# Minibinder mutations against a Gracilibacillus tyrosine-protein phosphatase

Target sequence: MFTRLSLPPRYIPGKFENNKDSIINLVKKLNDTLQKEKIKISILPSQTIRIDGKMIEQLTQSKLIGYGTDPTYIFIEIMYDHIPQYTQQLCYDLQLIGFKPVLVHPEKNNVIQEEPNTLYSLVKNGALVQISAKSICGKKGRKIQKCAQQLLKHNLVHFVGSDTAETKRYFLQPAWKILKRNLPIEQFYLLQENMNLLEEAKTVQGEEPQRIKKKKILGII

Starting binder: MEKLRFSVLVKAREGKFKSIEELEEELEKFKEVLSEFGLEIVSEFYLFNDGGNFSAVVEIEEQ

Computed backbone of the complex, before any changes:
Amino acid sequence: MFTRLSLPPRYIPGKFENNKDSIINLVKKLNDTLQKEKIKISILPSQTIRIDGKMIEQLTQSKLIGYGTDPTYIFIEIMYDHIPQYTQQLCYDLQLIGFKPVLVHPEKNNVIQEEPNTLYSLVKNGALVQISAKSICGKKGRKIQKCAQQLLKHNLVHFVGSDTAETKRYFLQPAWKILKRNLPIEQFYLLQENMNLLEEAKTVQGEEPQRIKKKKILGII
Amino acid sequence: MEKLRFSVLVKAREGKFKSIEELEEELEKFKEVLSEFGLEIVSEFYLFNDGGNFSAVVEIEEQ
């Protein structure tokens, strides 16, 4: 059965502002229309933000949107090839103004793959972490998969999600099967509960993070 | 080219969607509402837990 709305556009935007207040007003109008037309969804603003040294300024000026209200989660995408020197200070400053930083797909970052205690330090200081379902499944290669496994083993992972380019749930289901098979049952249920808390925009607290011990290479100097 | 671009979490207004097909049916209706506002979905992905709760994050742009 098809329900089609064949109405002409009610609103032809000349230009919307890419700022928080304009987006919040638009989302409110969209939600009002959805409810009026008895469509069974509601929407909430959400953003994954490429890490930028000006994020505090942009959040304070309402140019960026987090997820939720108390707490407000800020999903932060880091580069693949480096970690900006300001990252730890940024995560600290975000928390001071009431945001919970969530670092997205750190297992894909070359620095973290080689020096995973860089991520341990961020998590110890309050950052949360989301890893990709594809990383768990090995679809991004064995190096990334091993990094994801190592982060999971040391309590450095709080969420499992999709990449922004992933348009199907296929990898989420296989990833959850792998996690159910390979994680201690308590940790598996904690990850599921974290996903529920995040969806409800409620507080997530991680288990105590553990420092990662590297196997030493013998005899060099 | 500074078109409006933003993302939203799409979830059930009441209760939970119990299947991906239920969510997809409502997303099609949402796309028609967006078109009335001069907007379109340019990417989407799905969130769920093992309990079958289904939500989507969609990226929206001006047409």

The target was a tyrosine-protein phosphatase from Gracilibacillus, possibly a single domain of it. In the starting model, the first strand of the 63-residue binder paired with the target backbone from K40 to S46. Binder F6, F30, L34 and F37 lay against a hydrophobic target surface that included L26, L30 and L34, while the binder's second strand reached toward target S162 and L172.

All structures and outcomes here were computed rather than measured, and may be mistaken. Each mutant was built on and compared with the reference, meaning the best design up to that point.

## 1. R13Q and E36D

The predicted verdict on the R13Q/E36D mutant was an equivalent binder. In a binder loop, R13 had touched target Q35 and hydrogen-bonded to the backbone of I39 and I41. Glutamine gave those up but kept the main-chain bond to target K40. In the binder helix, D36 kept the salt bridge to target R10 while losing the backbone bonds to R10 and Y11. The lost bonds appeared dispensable, and the reference stayed.

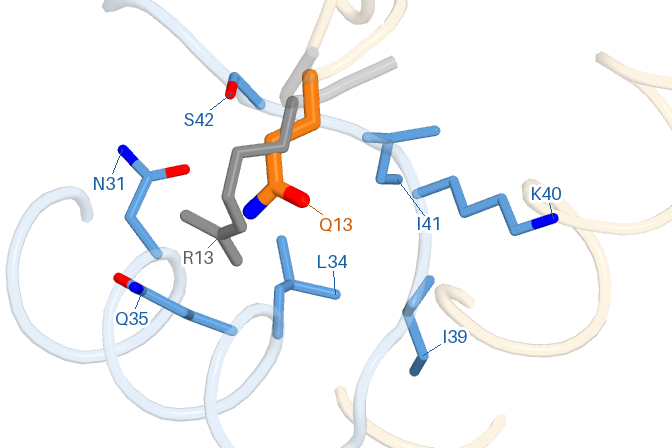
R13Q near target Q35, I39, K40 and I41, with the old side chain gray, the new one orange and target residues blue. Each close-up shows one of several predicted models, with close polar atoms joined by dashes; the text counts only contacts that most of the models share.

## 2. R5M and E36A

According to the model, R5M with E36A likely had no effect on binding. Position 5, on the binder's first strand, only grazed target N18 as arginine and did little more as methionine. A36 gave up the salt bridge to target R10 and touched L7 instead, suggesting that this charge pair was not essential.

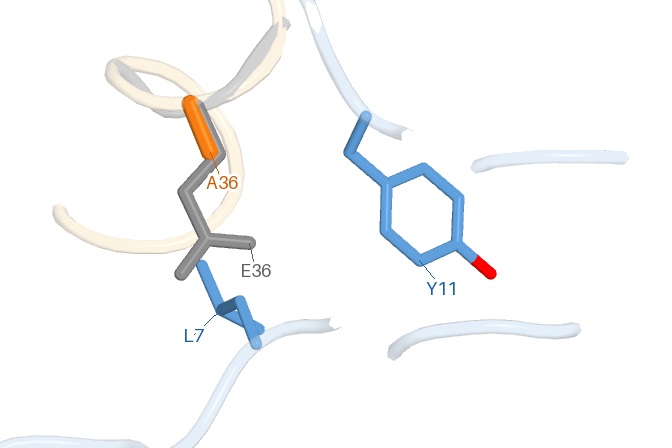
E36A near target L7 and Y11, with the old binder overlaid on the new pose.

## 3. S35A

With S35A, predicted affinity was preserved. Alanine generally suits a helix, but neither residue made lasting contact with the target from this helical position, so the interface had little to gain.

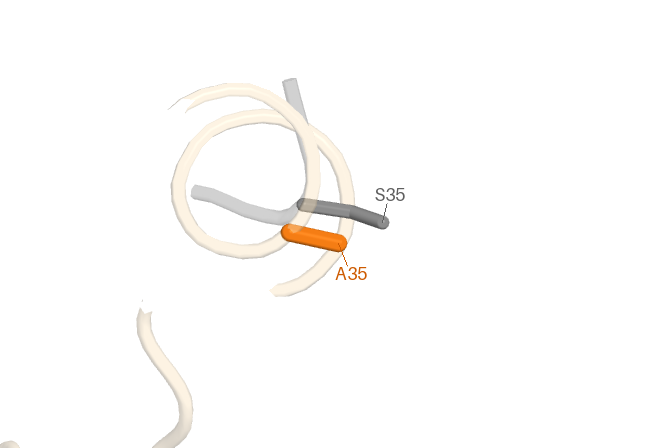
S35A, with no target residue near enough to be drawn.

## 4. S7D and F37M

The S7D/F37M mutant was modelled as an equivalent binder. D7 kept the first strand's bond to target S46, which uses main-chain atoms. In the helix, F37 had covered target L26, K29, L30 and T33, whereas methionine reached only L30. A smaller nonpolar residue seemed adequate there, at least alongside D7.

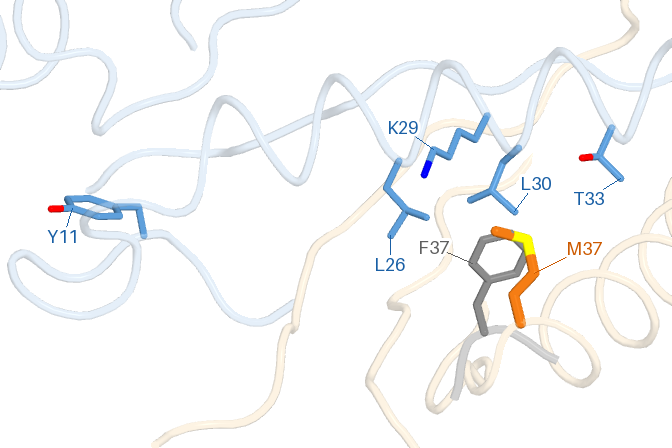
F37M near target L26, K29, L30 and T33.

## 5. E36I and E62Q

The model suggested that E36I with E62Q left binding much as it was. Like alanine before it, I36 traded the salt bridge with target R10 for contact with L7. Removing the acid also ended a close approach to the like-charged target E37, which may have offset the loss. At the end of the binder's third strand, Q62 rested on target F16 just as glutamate had.

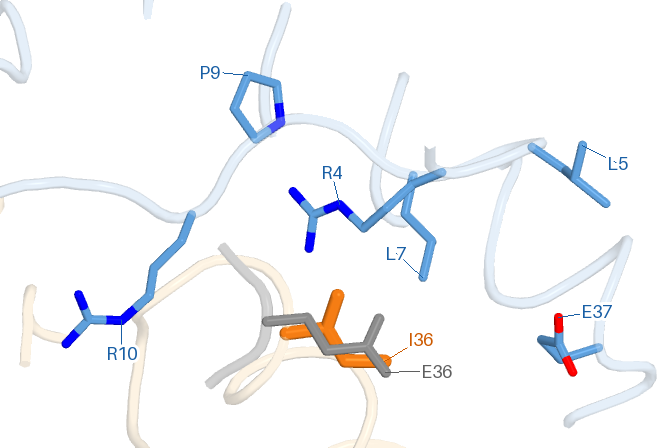
E36I near target L7, R10 and E37.

## 6. E36D and F45I

Where E36D and F45I were combined, computed affinity held steady, although the binder shifted on the target. This time D36 had no stable target contact. On the second strand, F45 had lain against target S162 and T164, while isoleucine only brushed S162. The ring seemed to add little on this polar loop, though the shift complicated that reading.

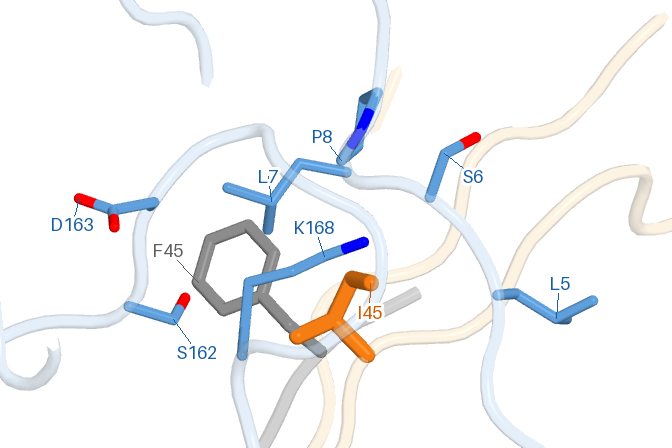
F45I near target S162, D163 and K168.

## 7. Y46Q

For Y46Q, the prediction was an equivalent binder. This second-strand tyrosine had leaned on target K168, and glutamine made only a glancing contact with L172. The aromatic ring was apparently not needed in this design.

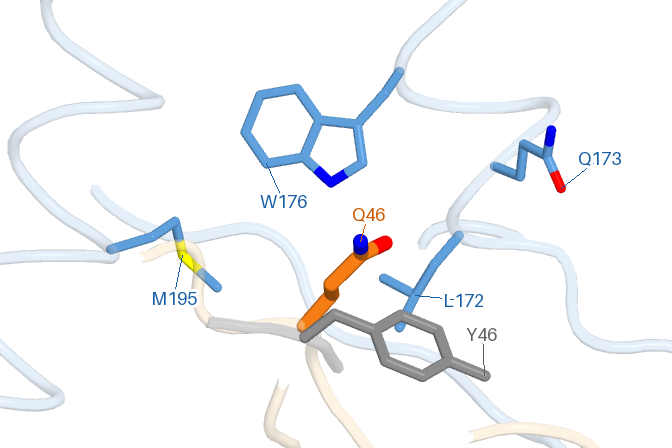
Y46Q near target L172, Q173 and W176, with the old binder superimposed on the new pose.

## 8. I20V

By the model's account, I20V likely made no difference to binding. Shortening this helix residue by a carbon moved its contact from target R169 to Y170, plausibly an even exchange. The starting design remained the reference.

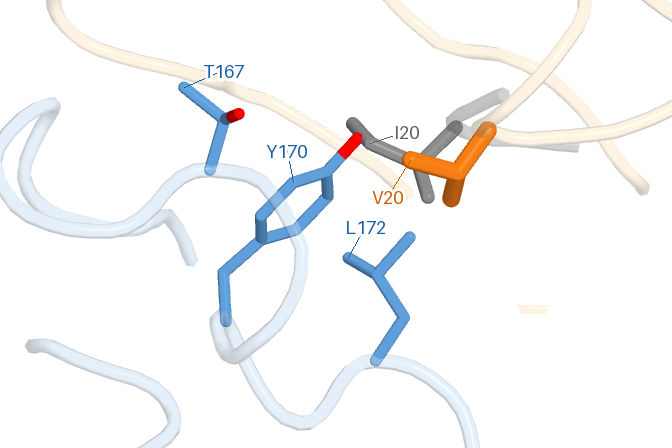
I20V near target T167, Y170 and L172, with the old binder overlaid on the new pose.

## 9. V57R

With V57R, predicted affinity climbed. Valine on the binder's third strand had made no consistent target contact, whereas arginine reached target F75. Its long side chain probably bridged a gap that valine could not, and both its aliphatic stem and its charged tip can sit well against an aromatic ring. Binder S7 also gained packing on target S46. This mutant became the reference.

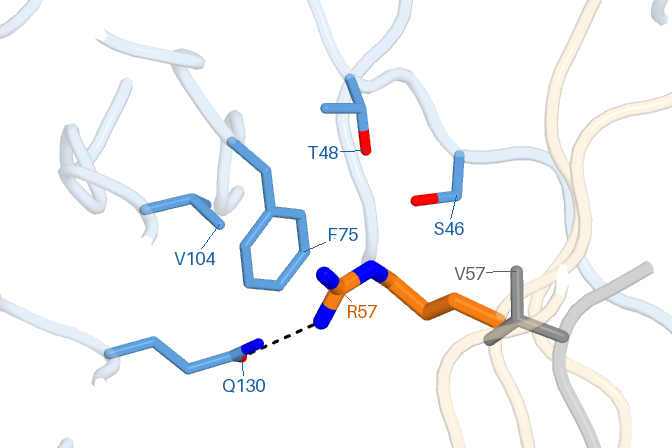
V57R near target T48, F75 and Q130.

## 10. F45T and S55F

The predicted verdict on F45T/S55F was an improved binder. In the reference, F45 lay against target Q130 and G161 to D163, and the smaller threonine touched only G161. On the third strand, S55 had hardly reached target E199, while phenylalanine packed against both L198 and E199. Binder S7 and K11 also gained hydrogen bonds, to target T48 and the E199 backbone respectively.

Covering a hydrophobic patch on this target helix was a plausible source of the gain, but neither mutation was tested alone. Both were carried forward.

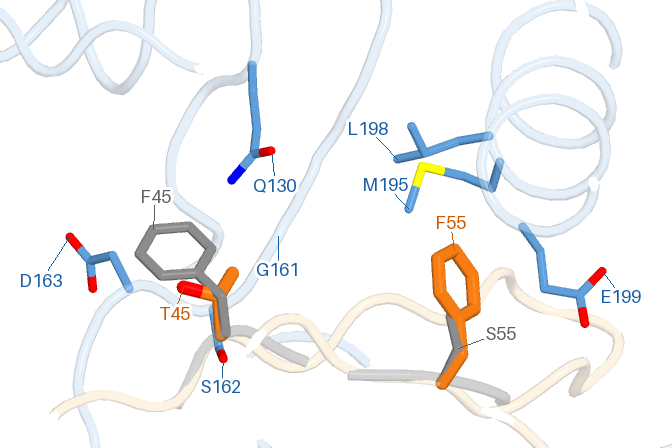
F45T and S55F near target G161, S162, L198 and E199.

## 11. S35T and L47R

The model indicated that S35T with L47R likely diminished binding severely. Position 35 still made no steady target contact. On the second strand, L47 had packed on target M195; arginine kept that contact and added a hydrogen bond to Q130, but binder S7 lost its bond to target T48.

Placing a charge in a largely nonpolar spot may have cost more than the new bond returned. Threonine is also a poorer helix former, so the cause could not be pinned on one mutation. Both were dropped.

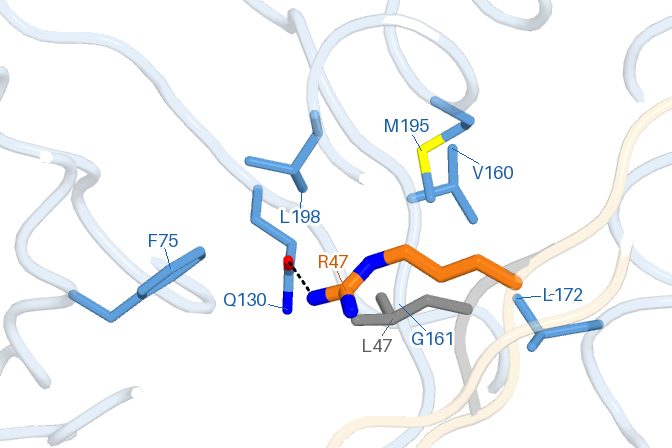
L47R near target F75, Q130, V160 and M195.

## 12. L9M and D50G

Where L9M and D50G were made together, modelled affinity rose. M9 kept the first strand's backbone bond to target L44, while its longer, flexible side chain moved from L44 to L198. In a binder loop, D50 had touched target W176 and F188 and formed a salt bridge with K180; glycine made only faint contact with W176 and Q192.

Meanwhile, binder F48 gained packing on target W176, and binder K16 formed a salt bridge with target E199. Glycine may have let the loop settle, or methionine may have filled the interface better. The pair became the new reference.

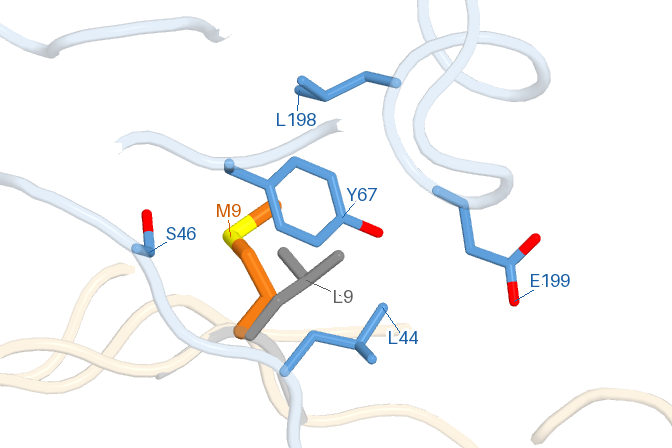
L9M near target L44, S46 and L198.

## 13. V10I

V10I was predicted to give an equivalent binder. On the first strand, valine touched target I41 and I43, and isoleucine only I41. Both are β-branched residues suited to a strand, and the extra carbon brought no evident benefit.

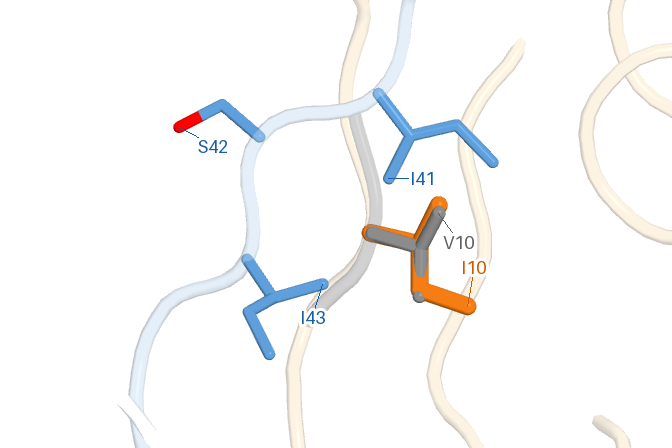
V10I near target I41, S42 and I43.

## 14. Y46L and F55L

According to the model, Y46L with F55L likely weakened binding. L46 kept the backbone bonds that tyrosine by now made with target S162, and L55 touched the same target M195, L198 and E199 as phenylalanine. Elsewhere, binder K16 lost its salt bridge to target E199, and binder N49 lost contact with N196.

The unchanged partners at the mutated positions did not explain the decline. Leucine may have covered the helix less fully than the F55 ring, but Y46L could also have contributed. The reference was kept.

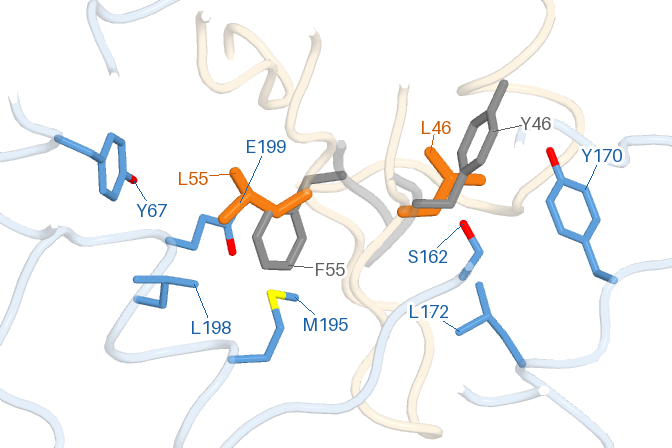
Y46L and F55L near target S162, M195, L198 and E199.

## 15. R57Y

With R57Y, expected affinity was preserved. In the reference, R57 packed on target F75 and hydrogen-bonded to T48 and Q130. Tyrosine kept the F75 contact and the Q130 bond, suggesting that reach and a polar tip mattered more than positive charge. Arginine stayed.

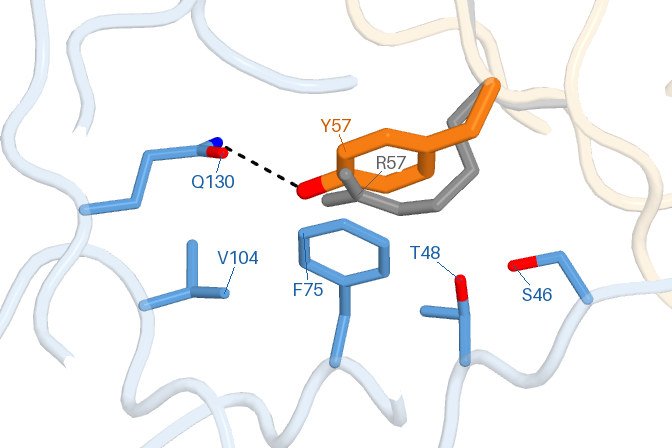
R57Y near target T48, F75 and Q130.

## 16. F55E and E59L

The predicted verdict on F55E/E59L was a heavily impaired binder. E55 lost the packing on target M195 and L198 and put a negative charge beside target E199. Further along the third strand, L59 removed a like-charge approach to target E77 but no longer touched T48. Binder M9 also lost target L198, and K16 lost its salt bridge.

Repulsion and lost hydrophobic cover at position 55 offered the likeliest explanation, although E59L was not tested separately. Neither was kept.

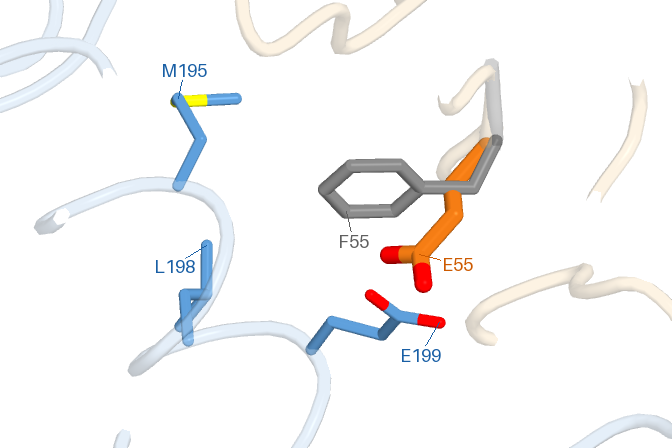
F55E near target M195, L198 and E199.

## 17. F37I and R57Y

The model suggested that F37I with R57Y had no real effect on binding. I37 gave up the ring's contacts with target R10, L26, L30 and T33 and touched L7 instead, while Y57 again met target F75 and Q130. Since R57Y alone had been neutral, position 37 appeared tolerant despite the reduced packing.

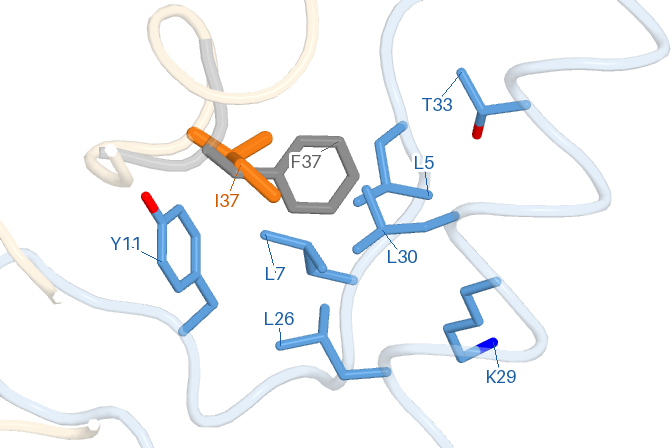
F37I near target L7, L26, L30 and T33.

## The best design

Mutant 12 was the best overall, carrying L9M, F45T, D50G, S55F and V57R. It was predicted to bind far better than the start, and its interface was modelled with confidence.

Final binder: MEKLRFSVMVKAREGKFKSIEELEEELEKFKEVLSEFGLEIVSETYLFNGGGNFFARVEIEEQ

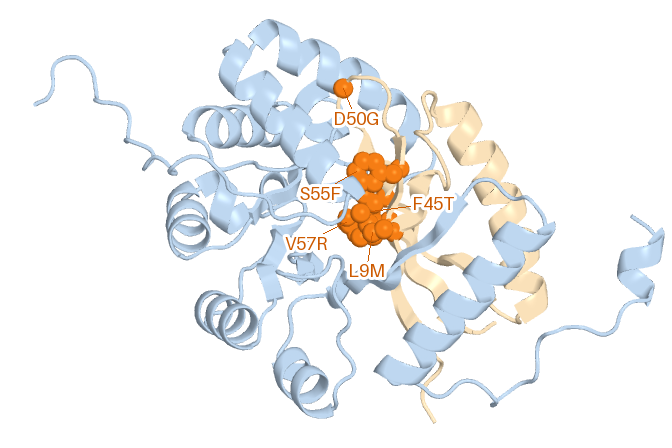
The whole final complex, with the target pale blue, the binder pale orange and side chains that differ from the start as orange spheres.

## What this target wants from a binder

The predictions favored a binder whose positions 7, 9, 11 and 13 paired through the backbone with target S46, L44, S42 and K40. Hydrophobic binder residues F6, V8, V10, F30 and L34 packed alongside, though only V10 was varied.

The predicted gains came with extending the interface toward target F75 and the helix bearing M195, L198 and E199. Position 57 favored a long side chain with a polar tip, either arginine or tyrosine. The best combination also had an aromatic ring at 55, leucine at 47, methionine at 9, threonine at 45 and glycine at 50, all inferred from paired mutations. Positions 13, 20, 36 and 37 tolerated the substitutions tried.

The models argued most strongly against mutants that put charge on the nonpolar patch around target M195 and L198, whether arginine at binder position 47 or glutamate at 55, next to the acidic target E199.